Target, L-threonylcarbamoyladenylate synthase from the Parcubacteria group: MEILSVNLKNPERQVIQEAWRVLRLGGTVVLPTDTVYSLAANAFLESAVRHVFNIKKRPSSRALPLMVRDLDMALRVVYANDKISRIMETVWPGQVSLVLEKRIVVPSAVTGGGNTVALRIPDCFLCWALMSELDFPVVLTSANLSGEEPFVSGQAAYNFFIHDYPRPDLILDVGRLEASKPSTVLDLTTSKPKILRVGPVTPEELLKLTEI

Starting minibinder: MTNEELLEEILEAIEAVSAVVNALADETIRITRETGDLAKGQEAYEKHRELKAVKQALFRAENRTKRRIAEERRRR

Predicted structure:
């Protein structure tokens, strides 16, 4: 397990290149985001997805969320009508995850055999830079163990995982993130949209933006 | 000219501007992807964030205009 310091707003090219290499080879990366330190892996590689479940001690039946590069990639992994596509354009990049019906290309390992997946485009230049050279969706879930508090820094994540097994392959550390919550989650798979989790975007703000 | 006709012209203008803004936002993604220079990528990313705010304003204006057109049609 390696830890690298990175500048969140002006990330070093060599650090981004190492993250690309690790993800392409099926490894796992902890990185800062616009919400919390998160664990990333190539969503199309079943072994990488299983590694994420094992690191988090997460039941394999619980779906993992995806980071996508852009709306084109989003539409390749989920079904969306015109109204949903406009919601994507309104909330992304941003701190809102949308739950939608997955396309067959999304491995069942990601969703625990379910038919729905959460996805977003984070509002974070580091995430944008990372995704710029990737042609696959990335699992992007909070880096902490299931049910526990987010790590305050990449160093805190390192100090925890160095005594655990399995562990992430690479940690990108920007130091302490400003206090935040995981993303707000909006379920669009039912006849009436439902907010499954309240994060940085309030329910009132979300409803005004999406007009649901 | 009726209120409905005026509102339809306003809606058409909003939709035309939205198409231009969407094309500009797509270009910021392309620049970020094609550049080997992270400073230029950061500039494109910041432009994309600015365009997102404009897209949100246009989306609200479009929906408000559509509601007003529907109201005018019901009053006939």
């Amino acid at each position: 397990m390696e830890i690298l310091s990175v500048n969140l707003k002006n990330p070093e090219r060599q650090v981004i290149q190492e993250a690309w290499r690790v993800l392409r080879l099926g490894g796992t990366v902890v990185l800062p985001t616009d919400t919390v330190y998160s664990l990333a892996a190539n969503a199309f590689l079943e072994s990488a997805v299983r590694h994420v479940f094992n690191i988090k001690k997460r039941p394999s039946s619980r779906a993992l969320p995806l980071m996508v590069r852009d709306l084109d990639m989003a539409l390749r992994v989920v079904y969306a009508n015109d109204k949903i596509s406009r919601i994507m354009e309104t909330v992304w990049p941003g701190q809102v995850s949308l739950v939608l019906e997955k396309r067959i290309v999304v491995p069942s390992a990601v969703t625990g055999g379910g038919n729905t997946v959460a996805l977003r485009i984070p509002d974070c230049f580091l995430c944008w830079a990372l995704m710029s050279e990737l042609d696959f969706p990335v699992v992007l879930t909070s880096a902490n163990l299931s049910g526990e508090e987010p790590f305050v820094s990449g160093q805190a994540a390192y100090n925890f995982f160095i005594h655990d097994y399995p562990r992430p392959d690479l940690i990108l550390d920007v130091g302490r993130l400003e206090a935040s919550k995981p993303s707000t989650v909006l379920d669009l798979t039912t006849s009436k949209p439902k907010i499954l989790r309240v994060g940085p975007v309030t329910p009132e703000e979300l409803l005004k933006l999406t007009e649901i | 000219m009726t209120n409905e006709e005026l509102l339809e012209e306003i809606l058409e203008a909003i939709e035309a501007v939205s198409a231009v803004v969407n094309a500009l936002a797509d270009e910021t993604i392309r620049i970020t992807r094609e550049t080997g220079d992270l400073a230029k990528g950061q500039e494109a990313y910041e432009k994309h964030r600015e365009l997102k705010a404009v897209k949100q304003a246009l989306f609200r204006a479009e929906n408000r205009t559509k509601r007003r057109i529907a109201e005018e049609r019901r009053r006939r």

The structures and binding changes described here are all computed predictions, not laboratory measurements.

## Variant 1: Q42G

Q42G, in the binder's second helix, underperforms the starting design in silico. The glutamine lies against target F125, whereas the glycine variant cannot be placed on the target with confidence. Losing the side chain probably uncovers the aromatic ring, and glycine may also loosen the helix. The starting design remains the reference.

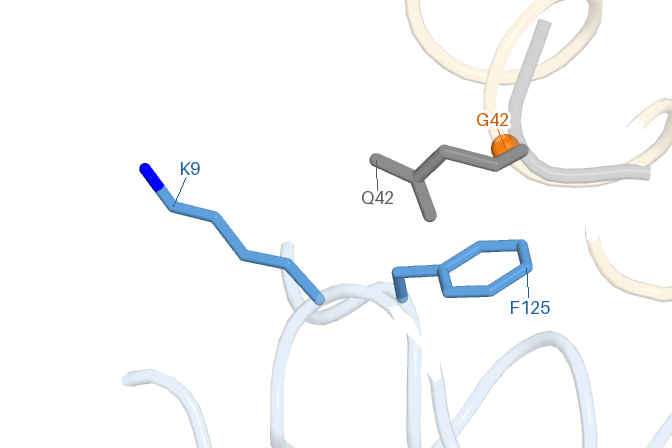
Q42G beside target K9 and F125, with the old side chain in gray, the new one in orange and target residues in blue. Throughout, dashed lines are the polar contacts of just the one model drawn; some don't hold up in repeat predictions, and the text doesn't count them.

## Variant 2: E8A

Predicted affinity increases with E8A, in the binder's first helix. Neither residue makes steady contact with the target, so any effect is presumably indirect, perhaps through alanine's preference for helices.

Elsewhere, binder T28 reaches target W128, binder I29 meets target R69, and binder T32 moves from target W128 to A129. Binder K52 loses a hydrogen bond to the target V91 backbone, and binder Q56 packs less against target T90. This variant becomes the reference.

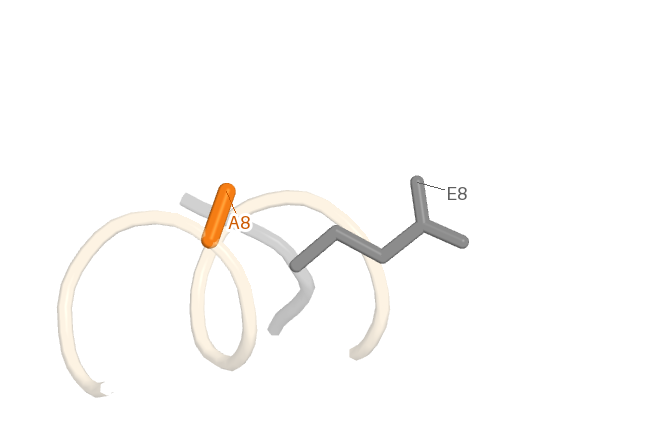
E8A, with the old binder laid onto the new pose and no target residue near enough to draw.

## Variant 3: R33Y and Q42F

R33Y with Q42F scores below the reference. Binder Y33 touches target E133 as the arginine does, but without a complementary charge. Binder F42 keeps the glutamine's contacts with target K9 and F125 but cannot hydrogen-bond to the K9 backbone. Either loss could matter, and a new backbone hydrogen bond from binder A39 to target N10 evidently does not compensate. Neither replacement is kept.

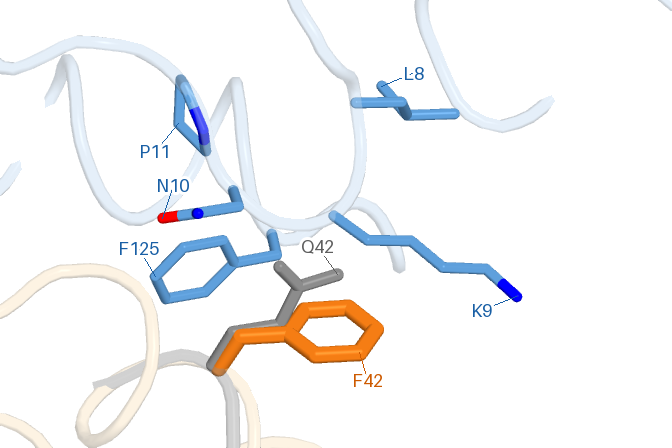
Q42F with target residues L8 to P11 and F125.

## Variant 4: L38I and Q42G

The pairing of L38I and Q42G comes out far behind in the prediction. In the reference, binder L38 sits early in the second helix against target P11, R13 and F125, while binder Q42 covers target K9 and F125. The variant has no reliable pose. Disturbing two contacts with F125 at once may be too much, though isoleucine's own share is unknown. Both are dropped.

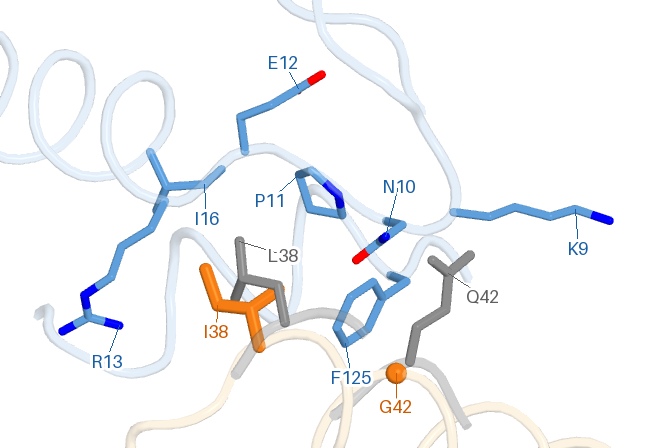
L38I and Q42G near target K9, P11, R13 and F125.

## Variant 5: A25V

A25V is predicted to be harmful. Binder A25, in the first helix, rests against target W128, yet the larger valine only grazes that ring. A branched side chain may fit this spot poorly, and valine is less suited to a helix. The alanine stays.

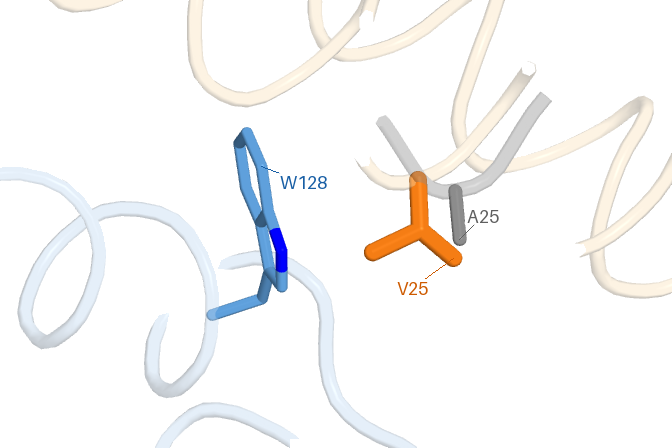
A25V next to target W128.

## Variant 6: R33K and Q56D

Predicted affinity decreases sharply when R33K is combined with Q56D, and the binder's position becomes uncertain. In the reference, binder R33 lies against target E133, while binder Q56 hydrogen-bonds to the target T90 backbone and touches L209. Lysine preserves the charge but changes the shape; aspartate is shorter than glutamine and cannot donate that hydrogen bond. Their effects cannot be separated, and both are discarded.

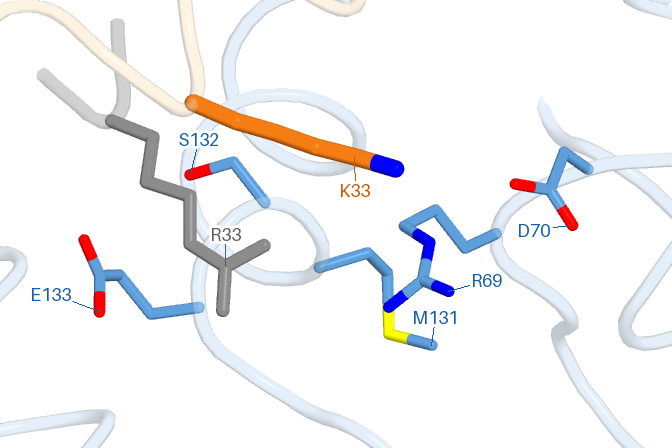
R33K laid onto the earlier design's pose, near target R69, S132 and E133.

## Variant 7: N63D

N63D, in the second helix, scores far below the reference. The asparagine hydrogen-bonds to the backbone of target K208 and L209 and touches E211. Aspartate loses those bonds and puts a negative charge beside E211, a likely source of repulsion. Binder T28, I29 and T32 also lose their respective contacts with target W128, R69 and A129. N63 is retained.

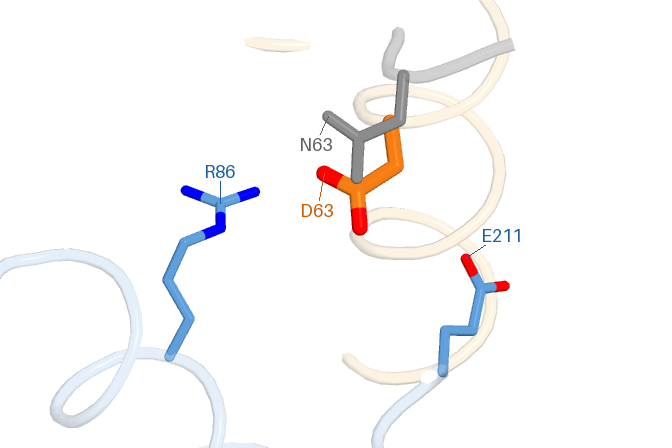
N63D with target R86 and E211, the old binder laid onto the new pose.

## Variant 8: Q42G and Y45F

Together, Q42G and Y45F underperform by a wide margin in silico. Binder G42 loses the hydrogen bond to target K9 and hardly reaches F125. Binder F45 still nestles against target C124, F125 and W128, and touches D123, but lacks the tyrosine's hydrogen bonds to D123 and the C124 backbone.

The first helix rearranges its contacts, and salt bridges form from binder R33 and R67 to target D70 and E211. Since Q42G is unfavorable alone, the result says little about Y45F. The reference is unchanged.

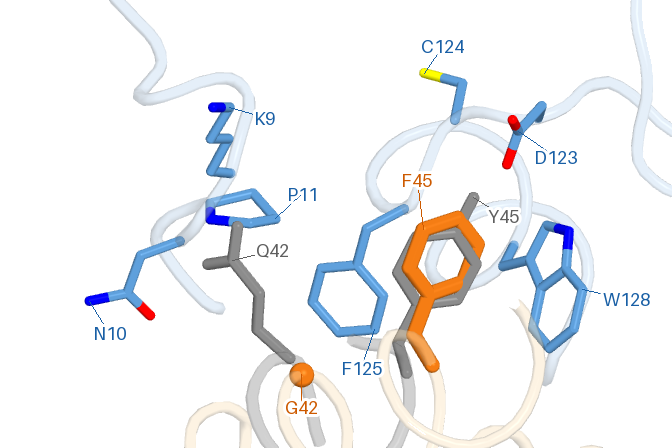
Y45F and Q42G with target K9, D123, C124, F125 and W128.

## Variant 9: K55R and F59H

K55R plus F59H, both in the second helix, is predicted to be very harmful. Binder R55 touches target E89 without forming the lysine's salt bridge. Binder H59 keeps the phenylalanine's contact with target R86 but loses T90, perhaps because its ring is smaller and more polar. Despite new contacts, including a hydrogen bond from binder N63 to target E211, the same three first-helix contacts disappear as with N63D. The pair is set aside.

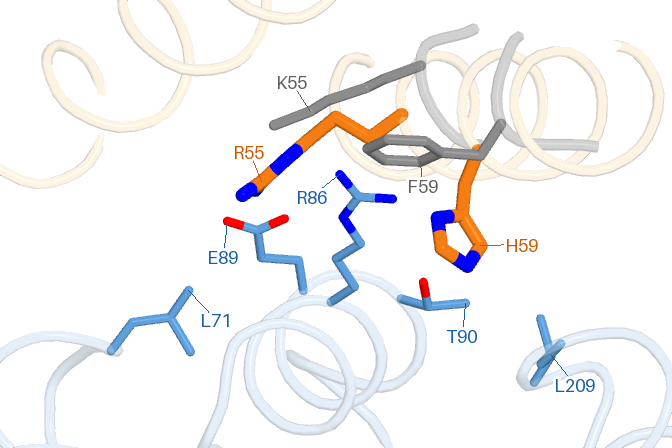
F59H and K55R near target R86, E89 and T90, with the old binder laid onto the new pose.

## Variant 10: R33Y

On its own, R33Y comes out far behind in the prediction. The tyrosine leaves target E133, hydrogen-bonds to the R69 backbone and lies against R69, W128, M131 and S132. Meanwhile, binder T28, I29 and T32 lose their contacts with target W128, R69 and A129. The ring may gain its contacts at its neighbors' expense, and it also removes a positive charge near E133. R33 stays.

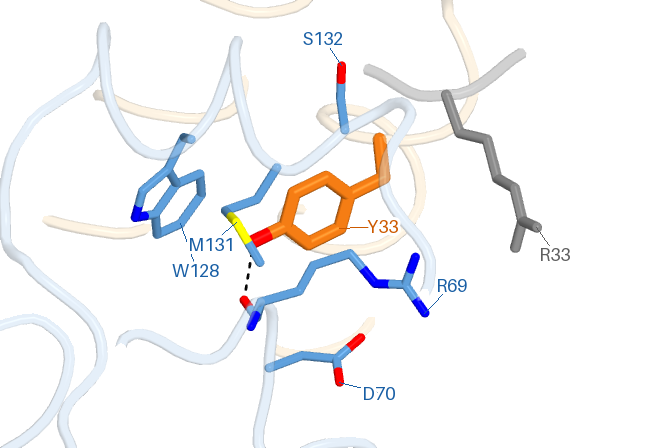
R33Y among target R69, W128, M131 and S132, with the old binder laid onto the new pose.

## Variant 11: A25P

With A25P, predicted affinity decreases steeply. The proline makes only glancing contact with target W128, binder T32 pulls away from target A129 and S132, and binder D26 comes close to the like-charged target D70. Proline lacks the backbone hydrogen that a helix needs and probably distorts this stretch. It is not carried forward.

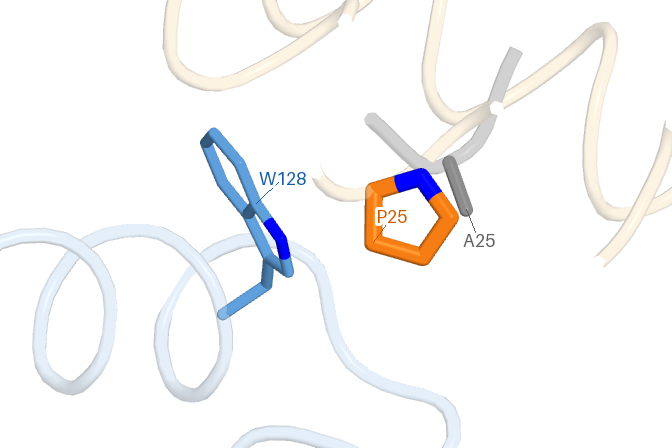
A25P beside target W128.

## Variant 12: T28I and I29F

T28I with I29F outperforms the reference in silico. Binder I28 keeps the threonine's contact with target W128 while offering a wholly nonpolar surface. Binder F29 retains the contacts with target R69 and S132 and adds W128. Fuller hydrophobic cover of the tryptophan is a plausible explanation, although neither replacement is tested alone. Binder R33 also reaches target S132, and binder R67 forms a salt bridge with target E211. This is the new reference.

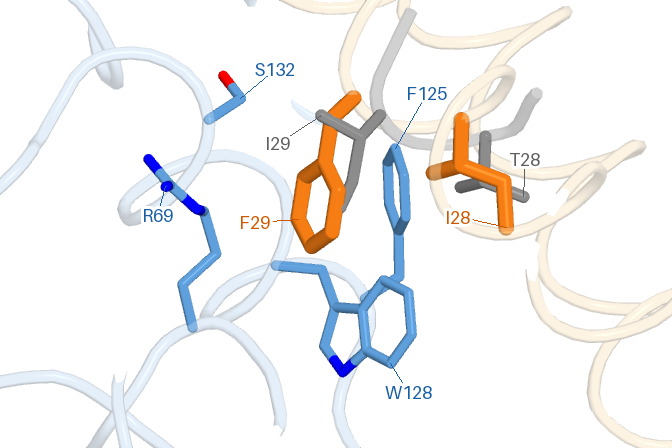
I29F and T28I with target R69, F125, W128 and S132.

## Variant 13: A25S and G36V

The variant carrying A25S and G36V scores far below the reference and yields no trustworthy pose. Serine puts a hydroxyl where binder A25 meets target W128. Binder G36, in the loop between the helices, only brushes target R13, but it may allow a turn that valine would strain. Either could be responsible, and neither is adopted.

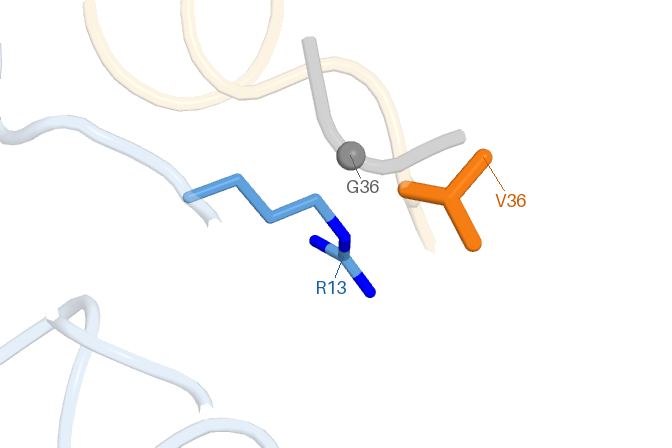
G36V near target R13.

## Variant 14: E62G

E62G is predicted to be harmless, with no clear gain. Binder E62, in the second helix, forms a salt bridge with target R86, whereas glycine has no lasting target contact. Binder K55 also loses its bridge to target E89, and binder R33 leaves target S132. These charge pairs appear to add little. The reference keeps E62.

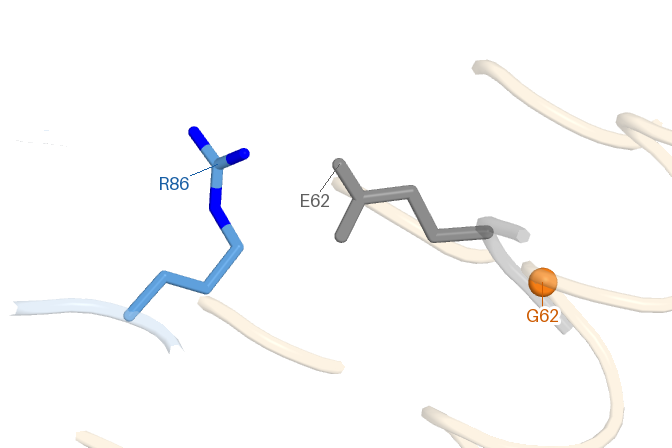
E62G opposite target R86.

## Variant 15: T32I and Y45F

Combining T32I and Y45F is predicted to be helpful. Binder I32 keeps the contacts with target A129 and S132 and adds F125, though the threonine's backbone hydrogen bond to target R13 is gone. Binder F45 gives up the tyrosine's hydrogen bonds but sits against target D123, C124, F125 and W128. Binder R49 gains a hydrogen bond to the target D123 backbone, while binder K55 loses its salt bridge with target E89.

Nonpolar packing around F125 seems to outweigh the lost polar contacts, but the credit cannot be divided between the replacements. Both enter the reference.

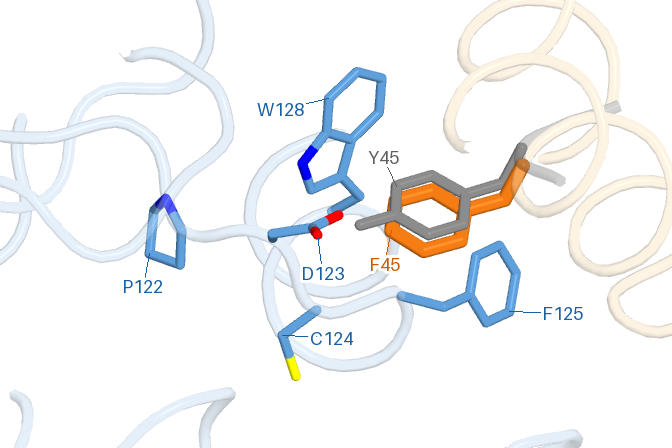
Y45F with target P122, D123, C124, F125 and W128.

## Variant 16: I32L and K55R

I32L with K55R comes out level in the prediction. Binder L32 still touches target F125 and S132 but not A129. Binder R55 hydrogen-bonds to the backbone of target E89, a residue the lysine scarcely reaches. Binder L38 picks up target E12, and binder R33 loses target E133. The replacements may each be tolerated or may offset one another, and the reference stands.

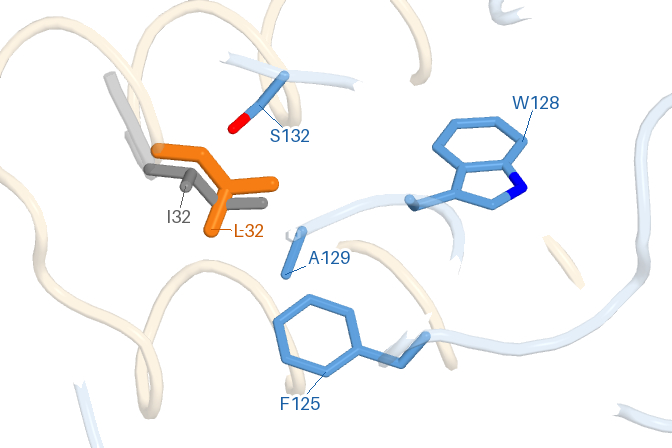
I32L with target F125, W128, A129 and S132.

## Variant 17: R49K

Predicted affinity is essentially unchanged by R49K, in the second helix. The arginine forms a salt bridge with target D123 and a hydrogen bond to its backbone, while the lysine simply rests against it. Those bonds appear dispensable, at least while a long, positive side chain remains. R49 is kept.

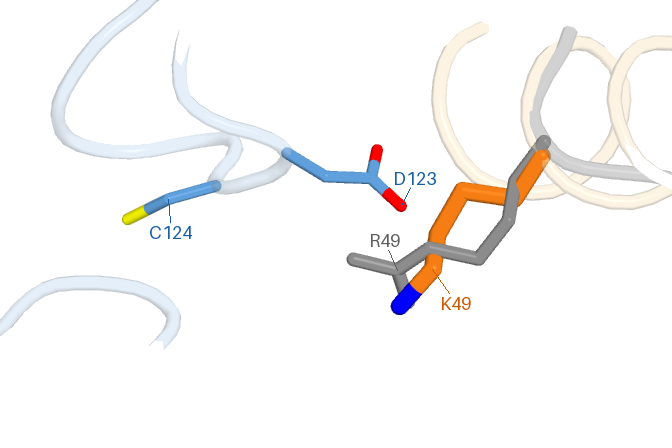
R49K beside target D123 and C124.

## Variant 18: R33Y and F45K

R33Y paired with F45K underperforms heavily in silico, leaving the pose unresolved. Binder R33 contacts target E133 in the reference, and tyrosine here is already unfavorable in an earlier background. F45K additionally puts a charge where the ring meets target D123, C124, F125 and W128. That likely suits the largely nonpolar patch poorly, though its separate cost is unknown. Neither is kept.

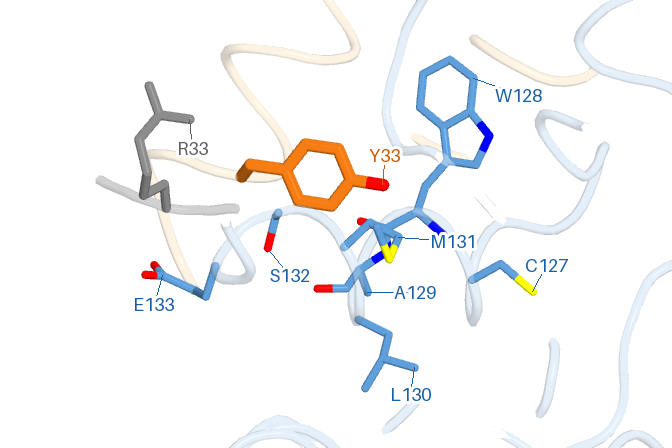
R33Y laid onto the earlier design's pose, alongside target W128, M131, S132 and E133.

## What the predictions favor

The best design is variant 15, which carries E8A, T28I, I29F, T32I and Y45F. It has a confidently modelled interface and scores far above the starting design.

Final sequence: MTNEELLAEILEAIEAVSAVVNALADEIFRIIRETGDLAKGQEAFEKHRELKAVKQALFRAENRTKRRIAEERRRR

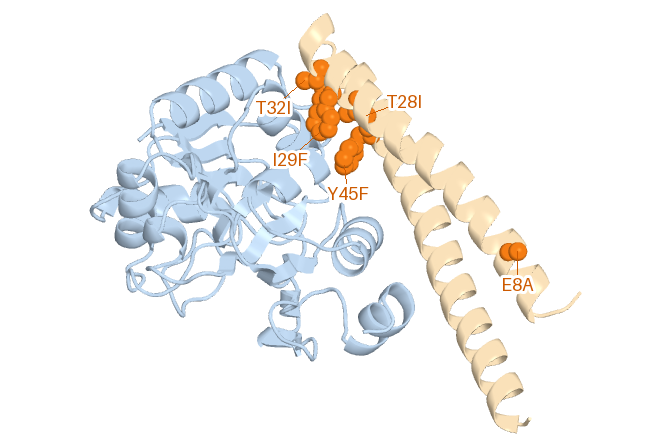
The final complex, with the target in pale blue, the binder in pale orange and side chains that differ from the start as orange spheres.

The predictions favor nonpolar cover over target F125 and W128. On the binder's first helix, that means a small alanine at 25, isoleucine at 28, phenylalanine at 29, and isoleucine or possibly leucine at 32. On the second, L38 and F45 complete the patch, with Q42 spanning target K9 and F125. Away from the interface, alanine is preferred to glutamate at binder position 8.

Farther along the binder, the favored designs keep H48 and K52 against target P93, F59 against target R86 and T90, and the neutral amides Q56 and N63 bonded to the target backbone. Arginine is preferred to tyrosine at binder position 33, near target E133, while the salt bridges from binder R49, K55 and E62 seem less important.

The clearest things to avoid in the binder are valine or proline at 25, tyrosine at 33, glycine at 42, and a negative charge at 63 beside target E211. L38I, Q42F, R33K, Q56D, F59H, A25S, G36V and F45K appear only in unfavorable pairs, so the predictions weigh against them less firmly.